User: The target is a HEAT repeat domain-containing protein from Microcoleaceae.

Target sequence: SHSYVRSSAADALGKIGDEKAIPGLLKLLEDSHSYVRSSAADALGKIGDEKAIPGLLKLLEGLDYYVRSSAADALGKIGDVKAIPGLLKLVEDSDSGVRWSAADALGNIAKHHTEKVALHLPELLNLIPSTSGKEVHRAILAIQAACKYYNYEIRQLSLTPESSKTNNSAGQTINIEKVGNLNTGTVNVKGDQVGTQQNIHPKN

Starting nanobody: QVQLVESGGGLVQAGGSLRLSCAASGFTSPIYAMAWYRQAPGKEREWVAAIYFRREKIKYADSVKGRFTISRDNAKNTVYLQMNSLKPEDTAVYYCYVYSENHYWGQGTQVTVSA

Predicted complex (target, then binder):
């Protein structure tokens, strides 16, 4: 059939990896058949050129979850920070395979853009209670691994609401900073700064 | 008529192995991919592993990587999931999935891993 021929051509062009195929593959991202779109996305990811990013980002919002997964995988292979907002939306996808692909893609981007991806850790942590997927946790672990590899250190962030003050000393904070001489493998808790203030003039 | 026949589930002790099979028949369009999903009681269905037929691409969820192996027999349109080093957390109904012109789901096979 026509769709089988088109998907086979996309697969072959991806194996060749020639950037001259990019314009044709971009057209196939809009093909009526989901498998053709998936094959085109995979091929563009193999080529790895940032020209594919706008078309692949469109696919992240499509109805077919295998197409969304393929687009996420391709964006991760390209590794450009432009994909981060779209991939962050996909960590809440209804399909666990799509969530997995989005988390994996974010981890891949973090390998070379660690700080830009890690800045989203507080947002990801806030999603854990609202999602049931291991994929949010996996995204956090992938970012942590990238941070460790590039000498960034992550501290847990507090998820306690600001208005809560009862025994919130157990709250946790995650910060992203490049590790120099600092070894802070412990959880940072927002302490009472009044207690350390030299305003200890009790008469005052 | 499209049929997905799953087999190989059962009860096994932690550390044991099981091999699941999914035989696909009745497809008039090419099968592009087959996958396994699983659903534990009270949880959402989650992806486990996938194999793409023409692209020869295999993917695993992190929770099973290194322990599970997906493979296929092209002559029979059959996909296998070899599950080694099973943990109680692997207890679930395992569903075969086929990606062709449409999305097709099997009825599932129970895997129970006792401590």
């Amino acid at each position: 059939s026509h769709s089988y021929v088109r998907s086979s051509a996309a697969d072959a062009l991806g194996k060749i990896g020639d950037e001259k195929a990019i314009p044709g593959l971009l057209k196939l991202l809009e093909d009526s058949h989901s498998y053709v779109r998936s094959s085109a996305a995979d091929a563009l990811g193999k080529i790895g050129d940032e020209k594919a990013i706008p078309g692949l980002l469109k696919l992240l919002e499509g109805l077919d979850y295998y197409v969304r997964s393929s687009a996420a995988d391709a964006l991760g292979k390209i590794g450009d920070v432009k994909a981060i907002p779209g991939l962050l939306k996909l960590v809440e996808d209804s399909d666990s395979g799509v969530r997995w692909s989005a988390a994996d893609a974010l981890g891949n981007i973090a390998k070379h853009h660690t700080e830009k991806v890690a800045l989203h850790l507080p947002e990801l942590l806030n999603l854990i209670p609202s999602t049931s997927g291991k994929e949010v946790h996996r995204a956090i672990l992938a970012i942590q691994a990238a941070c460790k590899y590039y000498n960034y250190e992550i501290r847990q962030l507090s998820l306690t609401p600001e208005s809560s003050k009862t025994n919130n000393s157990a709250g946790q904070t995650i910060n992203i900073e490049k590790v120099g001489n600092l070894n802070t493998g412990t959880v940072n808790v927002k302490g009472d700064q009044v207690g350390t203030q030299q305003n200890i003039h009790p008469k005052n | 008529q499209v049929q997905l026949v799953e087999s190989g589930g059962g009860l096994v002790q932690a550390g044991g192995s099981l091999r699941l099979s999914c035989a696909a028949s009745g497809f008039t369009s090419p099968i592009y991919a087959m996958a396994w999903y699983r659903q534990a009681p009270g949880k959402e269905r989650e992806w486990v592993a996938a194999i793409y037929f023409r692209r020869e691409k295999i993917k695993y969820a992190d929770s099973v990587k290194g322990r599970f192996t997906i493979s296929r027999d092209n002559a029979k349109n059959t996909v296998y999931l070899q599950m080694n080093s099973l943990k109680p957390e692997d207890t679930a109904v395992y569903y075969c999935y086929v990606y062709s012109e449409n999305h097709y789901w099997g009825q599932g096979t129970q895997v129970t891993v006792s401590a």

Advisor: Every structure and binding effect here is a computer prediction, not a measurement.

User: Numbering sequentially along each chain, what do the nanobody swaps A35P and Y99H do?

Advisor: A35 in CDR1 has no lasting contact, while Y99 in CDR3 hydrogen-bonds to target S34 and Y35 and rests against Y35 and Y66. The variant is predicted to bind worse. Both new residues touch only target Y66, so losing hold of S34 and Y35 may be the cost.

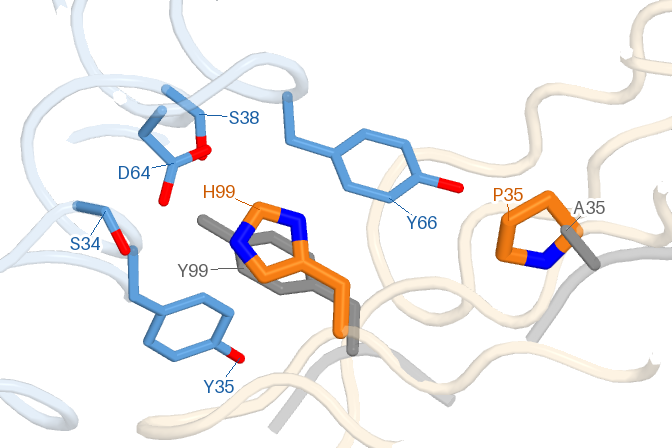
Y99H and A35P near target S34, Y35 and Y66, with old side chains gray, new ones orange and target residues blue. These views use one predicted model apiece and draw its polar contacts as dashes; the description keeps to bonds found in a majority of the models.

User: What about Y52S with R55G?

Advisor: In CDR2, Y52 leans on target Y66, and R55 touches target D11 and forms a salt bridge with D42. Predicted affinity falls. No reliable pose emerges, but trimming both side chains plausibly leaves this acidic patch short of partners.

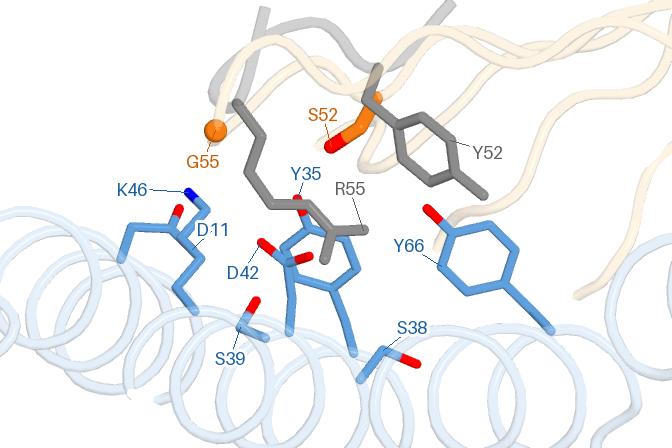
R55G and Y52S near target D11, D42 and Y66.

User: And A33N alone?

Advisor: A33 in CDR1 makes no consistent contact. This variant ranks far lower, with an uncertain pose. The contacts don't explain it, though a larger, polar side chain may fit poorly here.

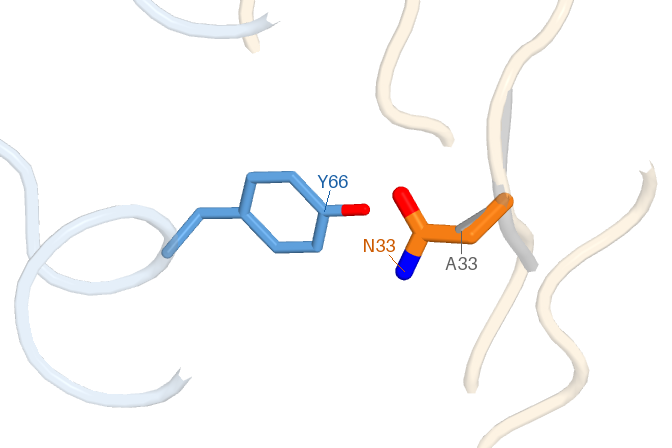
A33N beside target Y66.

User: How does H103D fare?

Advisor: H103 in CDR3 hydrogen-bonds to target D64 and lies against Y65. The swap is predicted to be harmful. Its placement is unclear, but aspartate would probably repel target D64.

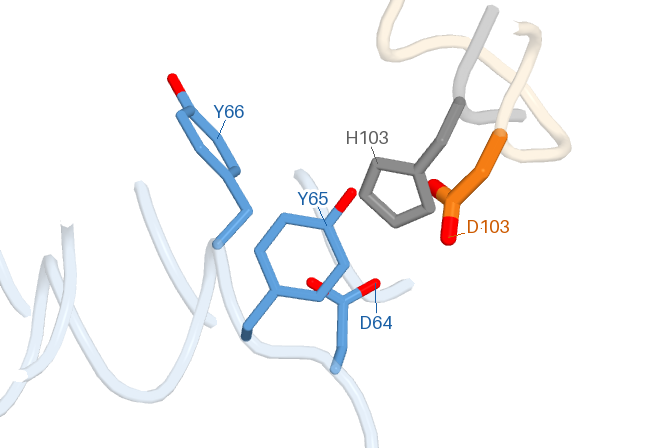
H103D near target D64, Y65 and Y66.

User: Suppose Y52T, R54E and Y99Q come together?

Advisor: Y52 and Y99 contact the target's tyrosines, while R54 in CDR2 pairs with target D11, hydrogen-bonds to S7 and touches Y35. Predicted affinity decreases sharply, leaving no dependable pose. Removing aromatic rings and facing target D11 with an acid could both contribute.

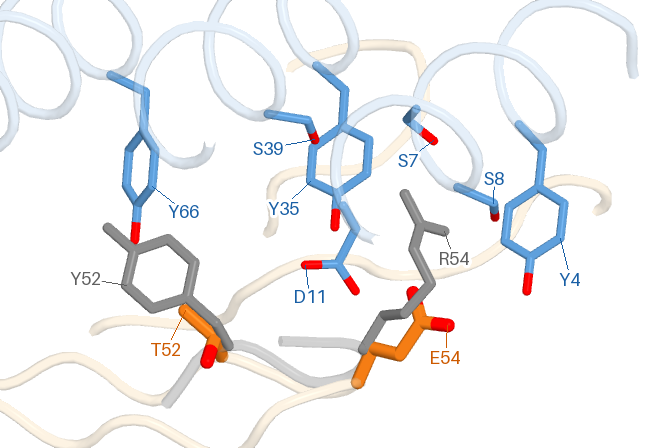
R54E and Y52T near target S7, D11, Y35 and Y66.

User: What happens with Y32L, R55L and H103D?

Advisor: Y32 in CDR1 sits against target Y35, R55 pairs with target D42, and H103 bonds to target D64. The combination is predicted to bind much worse and cannot be placed reliably. H103D is unfavorable alone, and the leucines' share is unknown.

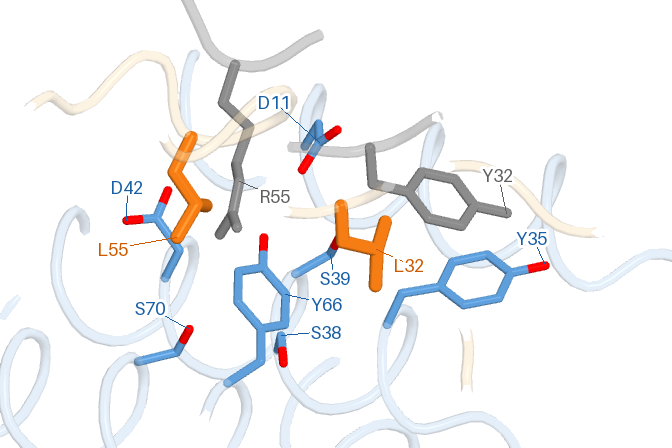
R55L and Y32L near target D11, Y35 and D42.

User: And Y52F, R55I and K59F?

Advisor: Y52 meets target Y66 and R55 meets D42. K59, also in CDR2, pairs with target D73, lies along W100 and hydrogen-bonds to S101. Predicted affinity falls steeply. The pose is unresolved, but hydrophobic groups probably make poor substitutes for positive charges beside these aspartates.

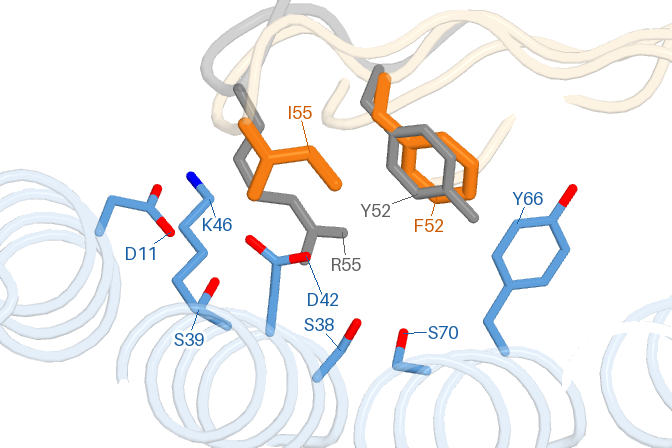
R55I and Y52F near target D11, D42 and Y66, with the variant laid onto the earlier design's pose.

User: What does R54N do by itself?

Advisor: It replaces the arginine that reaches target S7, D11 and Y35. The variant ranks lower. N54 only grazes target D11 and S39, suggesting that this position needs arginine's length or charge.

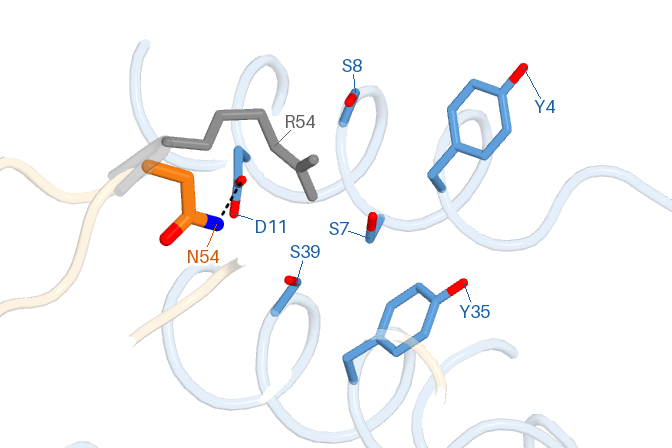
R54N near target S7, D11, Y35 and S39.

User: How about Y52F with Y99N?

Advisor: Both tyrosines touch target Y66, and Y99 also holds S34 and Y35. Predicted affinity decreases. F52 and N99 still reach target Y66, but the S34 and Y35 contacts vanish, and binder R54 stops nestling against S7. Losing the large ring at 99 is the likelier cause.

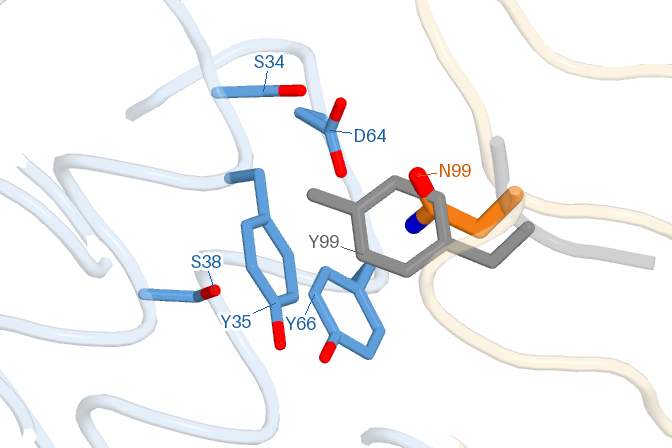
Y99N near target S34, Y35 and Y66.

User: What of Y32R, Y99F and H103N?

Advisor: Y32 touches target Y35, Y99 hydrogen-bonds to S34 and Y35, and H103 contacts D64 and Y65. This variant is predicted to bind better and becomes the best design so far. R32 stays against target Y35, adding a salt bridge to D11 and a hydrogen bond to S39. F99 fits against target S34, Y35 and Y66, and N103 keeps the D64 bond. Binder P30 and E101 gain hydrogen bonds to target Y35 and S3, while R54 leaves S7. The new charge pair may help, though no swap is isolated.

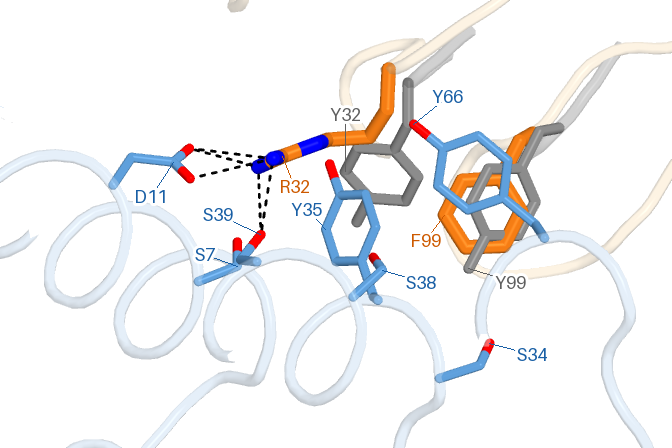
Y99F and Y32R near target D11, S34, Y35, S39 and Y66.

User: On that design, what does S29L do?

Advisor: S29 in CDR1 only brushes target Y35. Predicted affinity rises, making this the best design so far. L29 settles against target Y4 and Y35, probably covering ring surface that serine cannot. Elsewhere, binder R32 bonds to target Y35, K57 pairs with D73 and N103 touches Y65, while E101 loses S3.

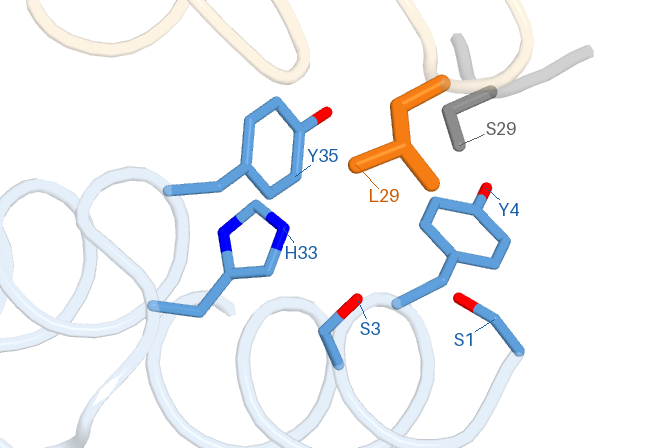
S29L near target Y4 and Y35.

User: And L29F, F99Y and N103D?

Advisor: L29 contacts target Y4 and Y35, F99 contacts S34, Y35 and Y66, and N103 bonds to D64. The variant ranks much lower and has no trustworthy pose. An acid beside target D64 is again suspect, but the other swaps may contribute.

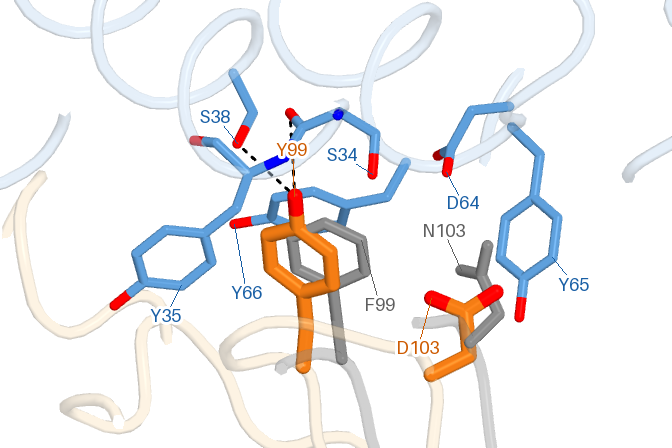
F99Y and N103D near target S34, Y35, D64 and Y66.

User: What about Y52K with R55N?

Advisor: Y52 rests on target Y66, while R55 now pairs with D42, hydrogen-bonds to S70 and touches D73. Predicted affinity increases, and this becomes the best design so far. N55 makes no lasting contact, but K52 and R32 both form salt bridges with target D42. Binder F99 gains target S38, although R32's bond to Y35 and K57's pairing with D73 lapse. Unlike earlier replacements of R55, this pair supplies another positive charge nearby, which may explain the difference.

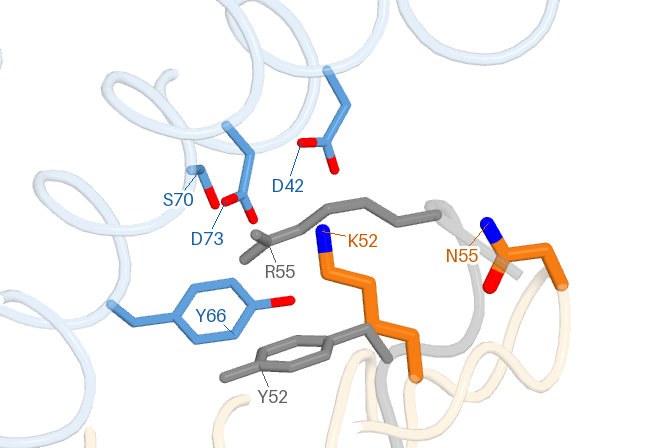
R55N and Y52K near target D42, Y66, S70 and D73, with the old binder laid onto the new pose.

User: How does I31P compare?

Advisor: I31 in CDR1 has no regular target partner. The swap is predicted to be harmless, ranking about the same, and is not carried forward. Binder R32 gains a hydrogen bond to target S7, but P31 also stays clear of the target, which probably explains the tolerance.

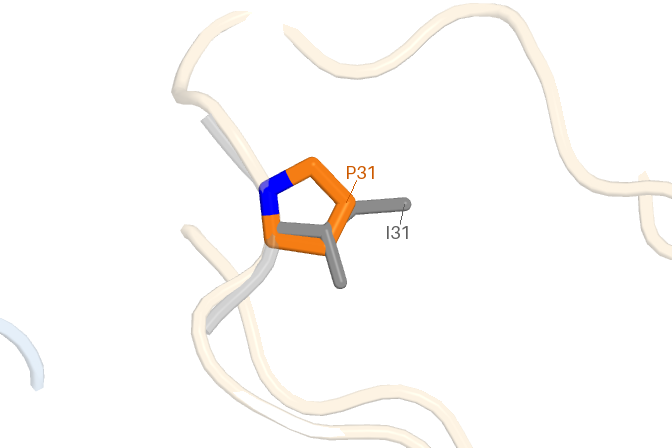
I31P, with no target residue close enough to be drawn.

User: What do A33N, K57E and E101D do?

Advisor: A33 now touches target Y66, K57 in CDR2 has no stable partner, and E101 in CDR3 skims target S34 and Y35. The variant is predicted to bind far worse. N33 still meets target Y66, E57 pairs with K77 and D101 touches Y35. However, binder P30 loses its bond to target Y35, R32 loses D42 and F99 loses S38. Those losses may outweigh the gains, and A33N is already suspect.

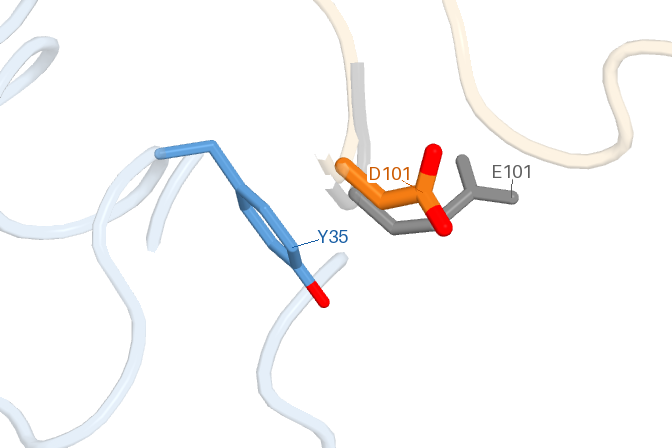
E101D beside target Y35.

User: And A33N with N55L?

Advisor: A33 lies against target Y66, and N55 is free of steady contacts. Predicted affinity falls. N33 hydrogen-bonds to target Y66, which K52 also touches, L55 contacts D42, and binder R54 sits less snugly against D11. Asparagine may crowd the site, or leucine may shield an acid from water, but the contacts don't settle it.

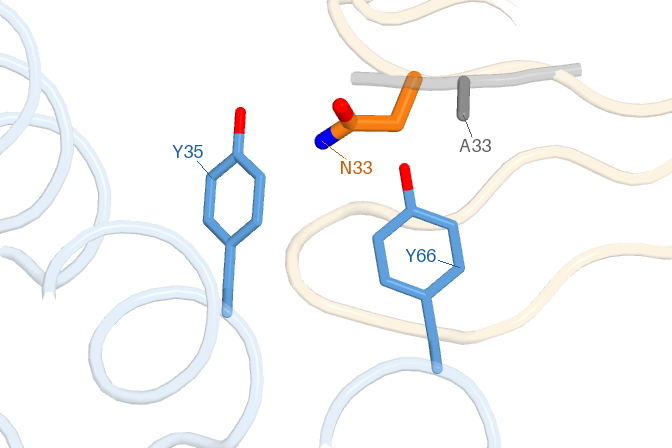
A33N near target Y35 and Y66.

User: What happens with P30V?

Advisor: P30 in CDR1 rests against target Y4, and its backbone hydrogen-bonds to Y35. The swap is predicted to be very harmful. V30 hardly reaches target Y4, the backbone bond disappears, and binder R32 loses D42, although E101 gains Y35. Proline's rigidity probably holds the loop in position.

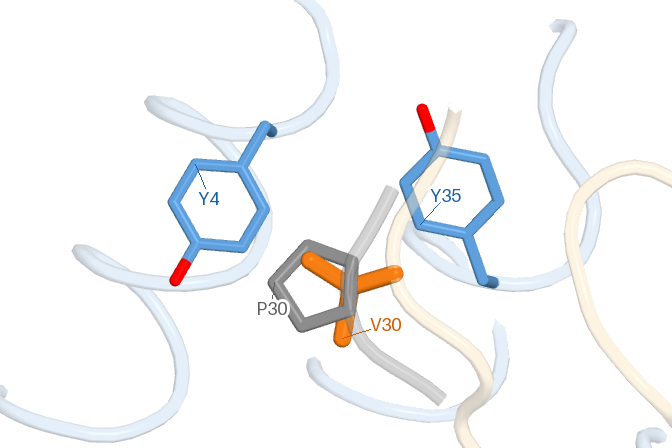
P30V near target Y4 and Y35.

User: Which design comes out best overall?

Advisor: The one carrying S29L, Y32R, Y52K, R55N, Y99F and H103N. It ranks far higher than the start, and its interface is predicted with confidence.

Final sequence: QVQLVESGGGLVQAGGSLRLSCAASGFTLPIRAMAWYRQAPGKEREWVAAIKFRNEKIKYADSVKGRFTISRDNAKNTVYLQMNSLKPEDTAVYYCYVFSENNYWGQGTQVTVSA

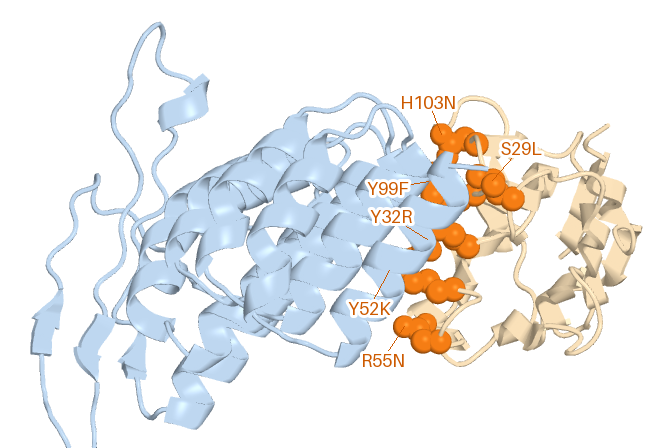
The whole final complex, with the target pale blue, the binder pale orange and side chains that differ from the start as orange spheres.

User: So what does this target want from a binder?

Advisor: The predictions favor positive charge facing target D11, D42 and D73, supplied by binder R32, K52, R54 and K59. R55 appears dispensable when lysine occupies 52.

They also favor nonpolar cover for target Y4, Y35 and Y66: leucine at binder position 29, proline at 30, a small alanine at 33 and a large aromatic ring at 99. Position 103 suits an uncharged hydrogen-bonding partner for target D64.

Binder Y97 and W105 contact target Y65, while framework Y37, E44, E46, W47 and D62 meet target D95, R99, K134, W100 and R138, respectively. None of these binder positions is varied, so their importance is untested.

The predictions argue against aspartate at 103, asparagine at 33 or 54, and valine at 30. Less firmly, since these swaps come in combinations, they disfavor smaller polar residues at 99 and hydrophobic replacements for CDR2's positive charges.